# Fitting a minibinder to a helix-hairpin-helix protein

A tyrosine near the start of a helix offers an aromatic ring and a hydroxyl amid several charged neighbours. It belongs to the target, a helix-hairpin-helix DNA-binding motif class 1 domain-containing protein from Chloroflexota, possibly shown here as a single domain.

Target sequence: MKNDGIIKVFQDIADLLELKGENPYKIRAYHNVVHAIKHLPVEVEQLVAEDRLKEVPGVGEAITKKLTELVTTGRLNYYEKLKAEFPEGVTALLDIPGVGPRTAMLLVTGLGIKSIDELETVIVGGKLAGLPHVGDKTAENILHHIKAMRSRQGLVSEWQG

Starting 80-residue binder: GKEVKLESKEELEDFKKYIYNELERIAKKKGYTLTLDMVKEDDGAYVQIKAFDKNNKPKLTYDGAWSKKLLEELIRDLSQ

All structures and binding changes here are computed, not measured. Substitutions are always in the binder, and each trial is compared with the working design, the best one up to that point.

## The binder's strands and loops

Problem 1. How does the starting design fare with E41I, Q48N and Y62F, one in each strand?

Solution. Computed binding goes down. Originally, E41 lies against target K26, close to the similarly charged E22, while Q48 meets target Y25 and Y62 meets target G58. The variant cannot be placed reliably, so contacts do not reveal which substitution is responsible.

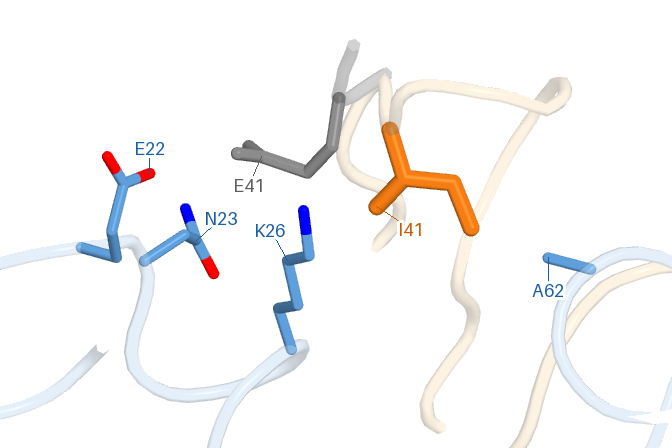
E41I is overlaid on the earlier pose near target E22, N23 and K26, with the old side chain gray, the new one orange and target residues blue. The close-ups each come from a single predicted structure, whose polar contacts are dashed; only those that persist from model to model count as bonds in the text.

Problem 2. What follows from the loop substitutions D42Q and S67Y, plus A65I in strand 3?

Solution. The set is predicted to be harmful, and its binding position is uncertain. Glutamine lacks the charge for D42's salt bridge to target K26. The small A65 and S67 sit near target G60, where larger replacements may not fit.

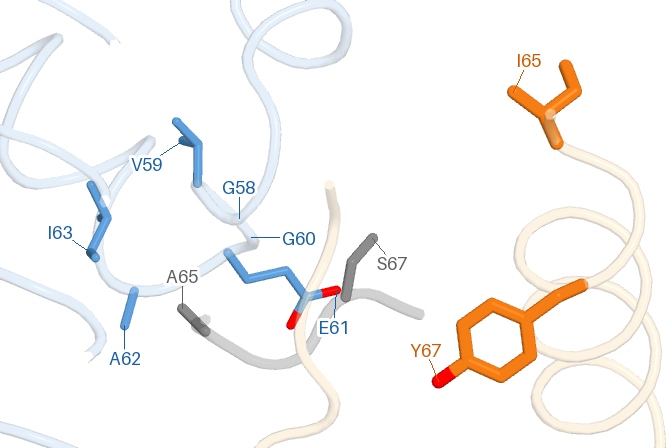
A65I and S67Y are overlaid on the earlier pose beside target G58 through I63.

Problem 3. What happens when Q48N in strand 2 accompanies D63M in strand 3?

Solution. Computed binding goes up sharply, and this becomes the working design. N48 still rests against target Y25. M63 gives up aspartate's salt bridge to target R28 but stays against that residue, keeps the backbone hydrogen bond to target N32, and now reaches Y25. A flexible, nonpolar chain plausibly suits the ring and arginine's hydrocarbon stem, though neither substitution is tested alone.

Elsewhere, binder D43 gains contact with target A62, and binder K69 hydrogen-bonds to the target's K54 backbone. Binder Y62 and A65 loosen from target G58, and A65 from G60.

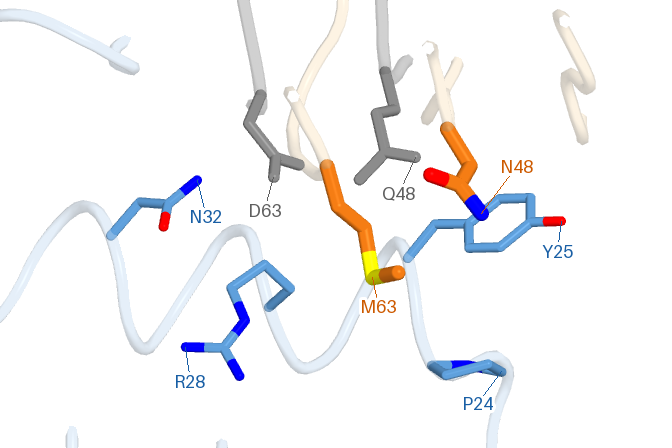
D63M and Q48N are shown with target P24, Y25, R28 and N32.

## The binder's helices and neighbouring sheet

Problem 4. How do Y20F in helix 1 and E73Y in helix 2 compare with the working design?

Solution. The pair is inferior by the predicted score. Neither original residue engages the target consistently. F20 also stays clear, Y73 only grazes target E55, and binder K69 loses its bond to target K54. These small differences offer no firm explanation.

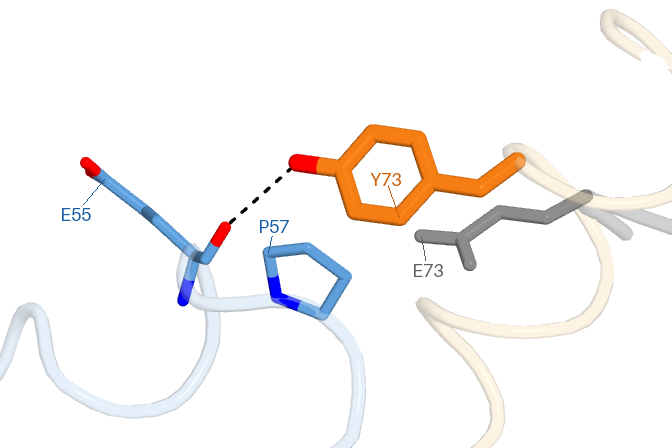
E73Y is shown near target E55 and P57.

Problem 5. What is the effect of D37N in strand 1 with M63L in strand 3?

Solution. They are predicted to be damaging. N37 preserves aspartate's packing and hydrogen bond with target Y25. L63 still meets target Y25 and R28, but the backbone bond to N32 disappears. Binder Y46 shifts from target Y25 toward Y30, binder D43 shifts from target A62 toward K66 and Y78, and the bond to target K54 is lost. Branched leucine may seat the sheet differently from methionine, although D37N could contribute.

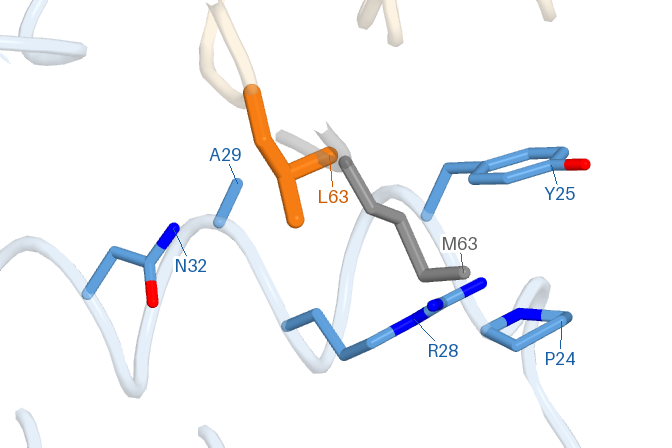
M63L is shown with target Y25, R28, A29 and N32.

Problem 6. Where do E11D in helix 1, E41I in strand 1 and K69S in helix 2 lead?

Solution. Computed binding goes down steeply. Position 11 stays off the interface. I41 contacts target N23 and K26, shedding both glutamate's unfavourable proximity to E22 and its salt bridge to K26. The short S69 only brushes target K54 and P57, without lysine's hydrogen bond. Binder N48 gains a hydrogen bond to target Y25, but the lost polar contacts may outweigh it.

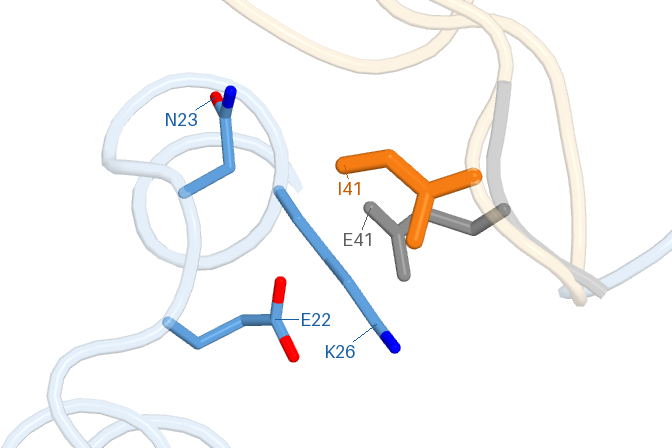
E41I is shown with target E22, N23 and K26.

## Strands 2 and 3 of the binder

Problem 7. What results from replacing tyrosines in both strands, with Y46E and Y62N?

Solution. The pair is predicted to be very harmful, and no dependable pose emerges. Y46 lies against target Y25, K26 and A29, whereas Y62 only skims target N32 and G58. Glutamate probably cannot replace the broad ring at 46, though Y62N may also matter.

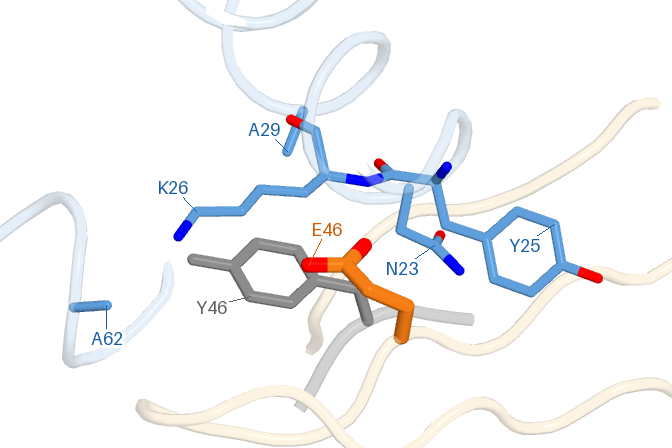
Y46E is overlaid on the earlier pose near target Y25, K26 and A29.

Problem 8. How does the design respond to V47Y and N48R in strand 2, with M63W in strand 3?

Solution. It is far inferior by the predicted score, with no settled placement. All the original residues border target Y25, V47 only lightly. Enlarging them together may crowd that ring, and R48 brings positive charge toward a site already containing target K26 and R28.

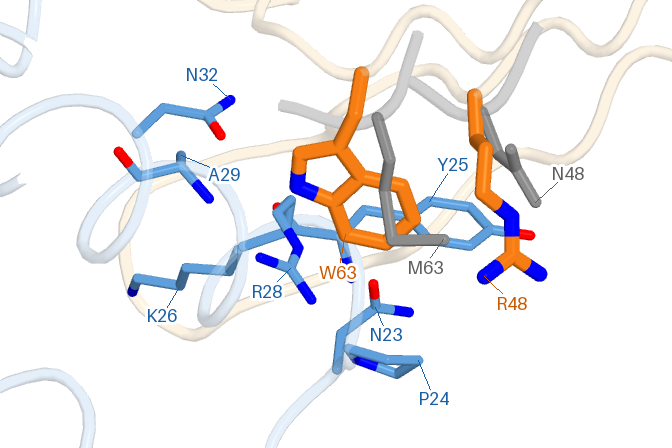
M63W and N48R are overlaid on the earlier pose around target Y25 and R28.

Problem 9. What does Y62N do alongside K68L in helix 2?

Solution. Computed binding goes down heavily, and the pose becomes uncertain. Y62 has only glancing contact with target N32 and G58, and K68 has none that persists, so contacts explain little. The substitutions might instead disturb the binder's own fold.

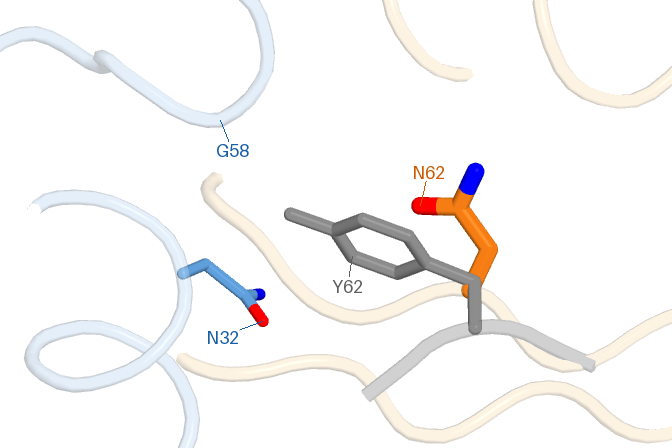
Y62N is overlaid on the earlier pose beside target N32 and G58.

## The binder's hairpin of strands 1 and 2

Problem 10. What comes of E41I in strand 1, D43E in the loop and A45L in strand 2?

Solution. The combination is predicted to be highly advantageous and becomes the working design. I41 rests against target E22, N23 and K26, trading a salt bridge for nonpolar packing and removing an acid near E22. E43 retains contact with target A62 and the salt bridge to K66, with a longer reach. L45 makes no lasting target contact, so any benefit is probably internal.

E41I also appears in the unsuccessful trials 1 and 6, so its company seems to matter. Binder K69's bond to target K54 vanishes here too, suggesting that it is dispensable.

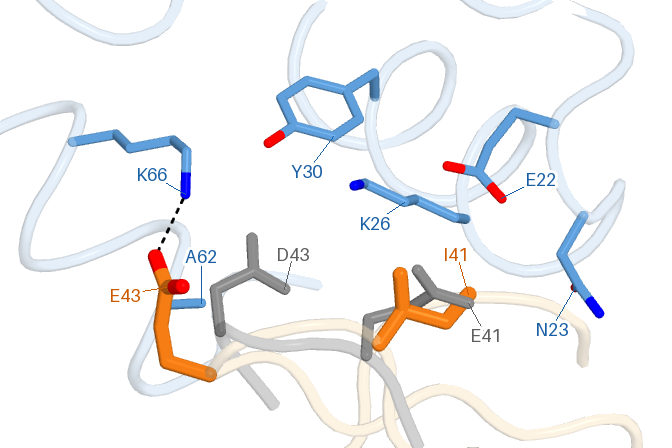
E41I and D43E are shown with target E22, N23, K26, A62 and K66.

Problem 11. How do Y46W in strand 2 and A65Y in strand 3 fare?

Solution. Computed binding goes down markedly, leaving no trustworthy pose. Tryptophan is aromatic but may be too wide for Y46's place against target Y25, K26 and A29. A65 lightly touches target A29, G58, G60 and I63, so an added ring there could also collide.

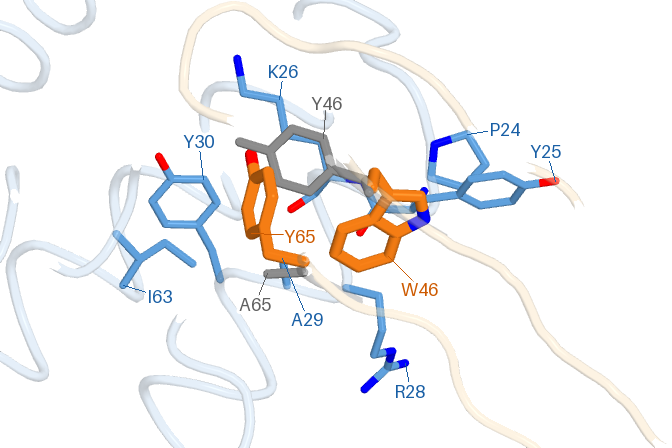
Y46W and A65Y are overlaid on the earlier pose near target Y25, A29 and I63.

Problem 12. What happens with E3D, near the binder's N-terminus, and Y46P?

Solution. The pair is predicted to be severely damaging, and the binder's position is unresolved. E3D retains the negative charge near target E61. Proline seems the likelier cause, since it removes the ring at 46 and lacks the backbone NH that helps strands pair.

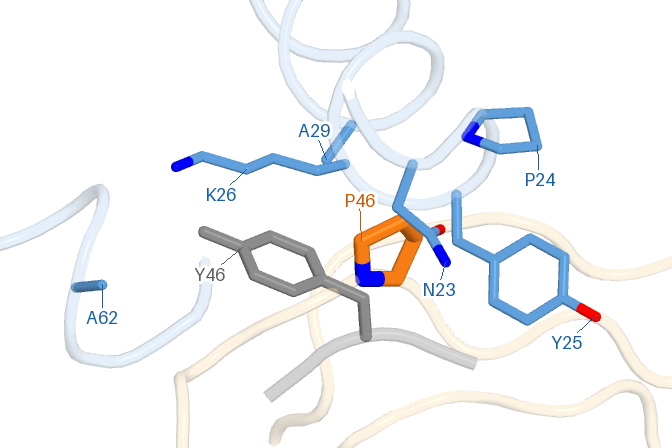
Y46P is overlaid on the earlier pose near target Y25, K26 and A29.

Problem 13. What is the outcome of E43L, Y46L and M63D, spanning the loop and strands 2 and 3?

Solution. This variant is much inferior by the predicted score and cannot be positioned with confidence. L43 cannot form a salt bridge to target K66, L46 lacks tyrosine's flat face, and D63 restores the starting residue, which did not reach target Y25. Each is a plausible cost.

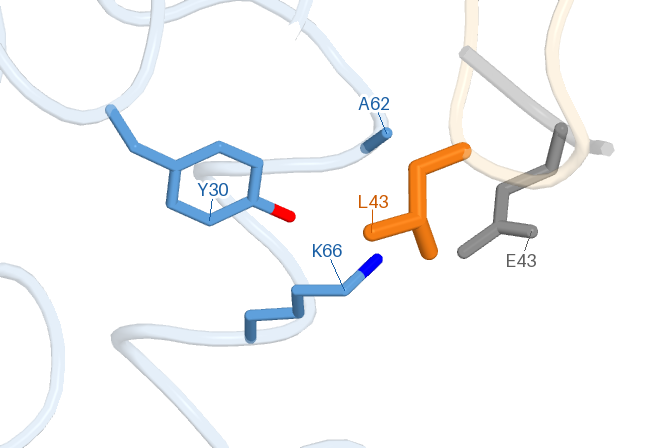
E43L is overlaid on the earlier pose near target Y30, A62 and K66.

## The sheet around the target's tyrosine

Problem 14. How do V39Y in strand 1 and A65L in strand 3 affect the design?

Solution. Computed binding goes down substantially, without a convincing pose. V39 fits against target Y25, and A65 sits near target G58 and G60. Both replacements add bulk that may hold the surfaces apart, consistent with the other enlargements at 65.

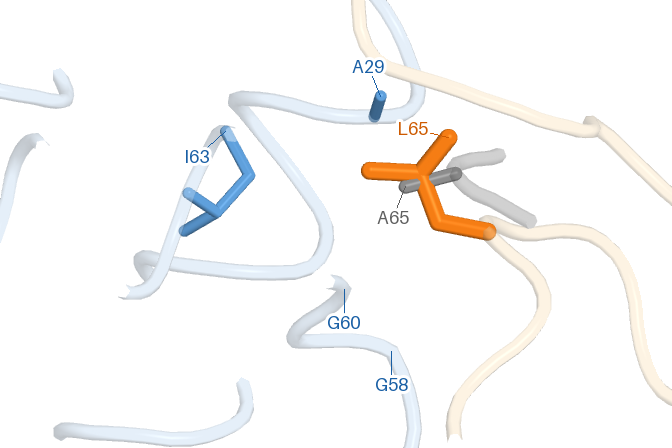
A65L is shown with target A29, G58, G60 and I63.

Problem 15. What do the conservative substitutions R25K in helix 1, V39I in strand 1 and Y62F in strand 3 produce?

Solution. They are predicted to be harmful. Binder position 25 remains off the interface. I39 keeps target Y25 and adds N23, while binder I41 loses target E22. F62 still skims target N32 but no longer G58. These shifts do not clearly explain the decline, and an added contact evidently guarantees no gain.

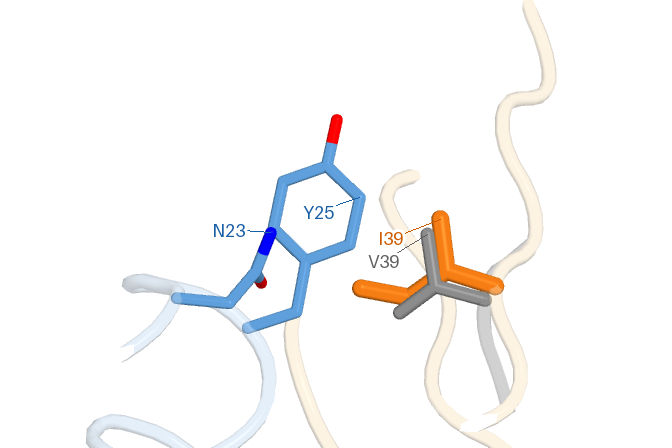
V39I is shown with target N23 and Y25.

Problem 16. What follows from I41L, E43R and Y46F, across the hairpin?

Solution. Computed binding goes down sharply, and no reliable arrangement appears. Arginine replaces the acid paired with target K66, so repulsion is a reasonable suspect. L41 also reshapes the side chain beside target N23, and F46 loses a hydroxyl. Phenylalanine's own effect remains unknown.

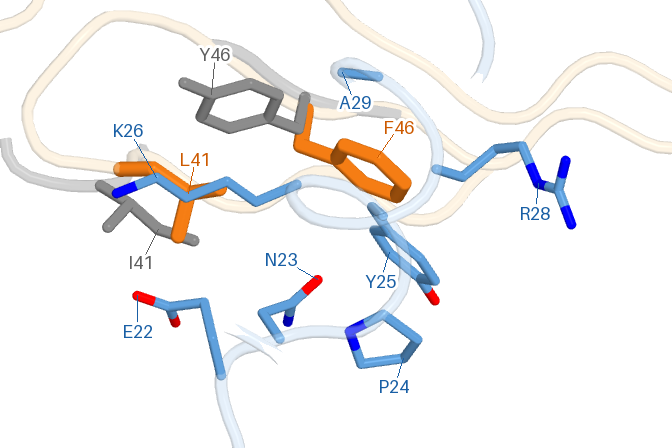
Y46F and I41L are overlaid on the earlier pose near target N23, Y25 and K26.

Problem 17. How does the design fare with G44L and V47L in strand 2, plus Y62F?

Solution. The set is predicted to be strongly damaging, with an uncertain pose. The original contacts are faint: G44 with target A62, V47 with target Y25, and Y62 with target N32 and G58. They explain little, but glycine just after the loop may allow a turn that leucine resists.

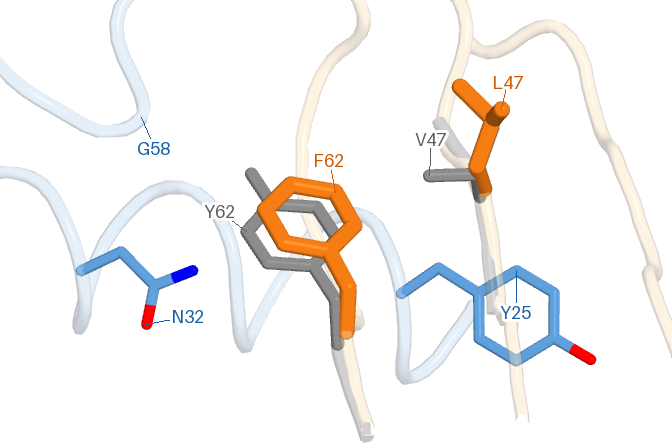
Y62F and V47L are overlaid on the earlier pose near target Y25, N32 and G58.

Problem 18. What happens when strand 2 takes both Y46R and N48R?

Solution. The variant is far inferior by the predicted score and finds no dependable placement. Both original residues lie against target Y25. Long, positive side chains may disrupt that fit and be repelled by target K26.

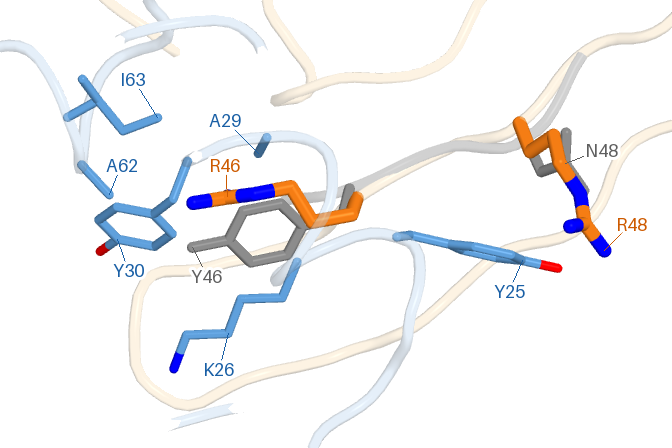
Y46R and N48R are overlaid on the earlier pose near target Y25, K26 and A29.

## What the target wants

The best design comes from trial 10 and carries E41I, D43E, A45L, Q48N and D63M. Its interface is confidently modelled, and its predicted binding is far better than the start's.

Final binder: GKEVKLESKEELEDFKKYIYNELERIAKKKGYTLTLDMVKIDEGLYVNIKAFDKNNKPKLTYMGAWSKKLLEELIRDLSQ

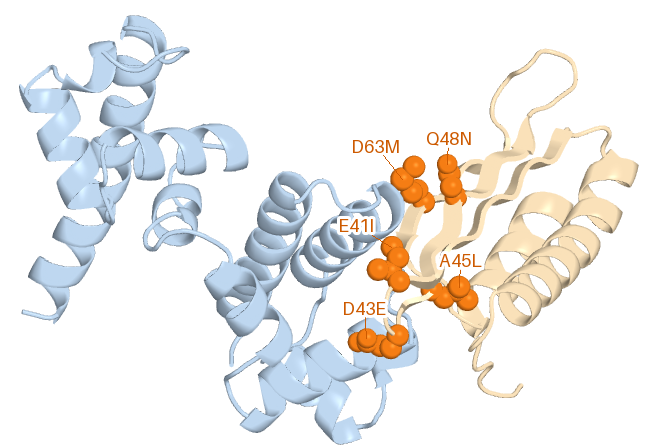
The final complex shows the target in pale blue and the binder in pale orange, with side chains that differ from the start as orange spheres.

The predictions favor surrounding target Y25 with a hydrogen-bonding D37, compact V39 and N48, aromatic Y46 and flexible, nonpolar M63. Y46 also covers target K26 and A29, while M63 meets target R28 and bonds to N32 through the backbone. At the hairpin, they favor acids at 42 and 43 facing target K26 and K66, and a nonpolar I41 beside target E22 when accompanied by E43 and L45.

Because substitutions come in groups, these preferences are inferences. The predictions favor keeping binder G44, Y46 and Y62, and avoiding extra bulk at 39 and 65, leucine or tryptophan at 63, and positive charge at 43, 46 and 48.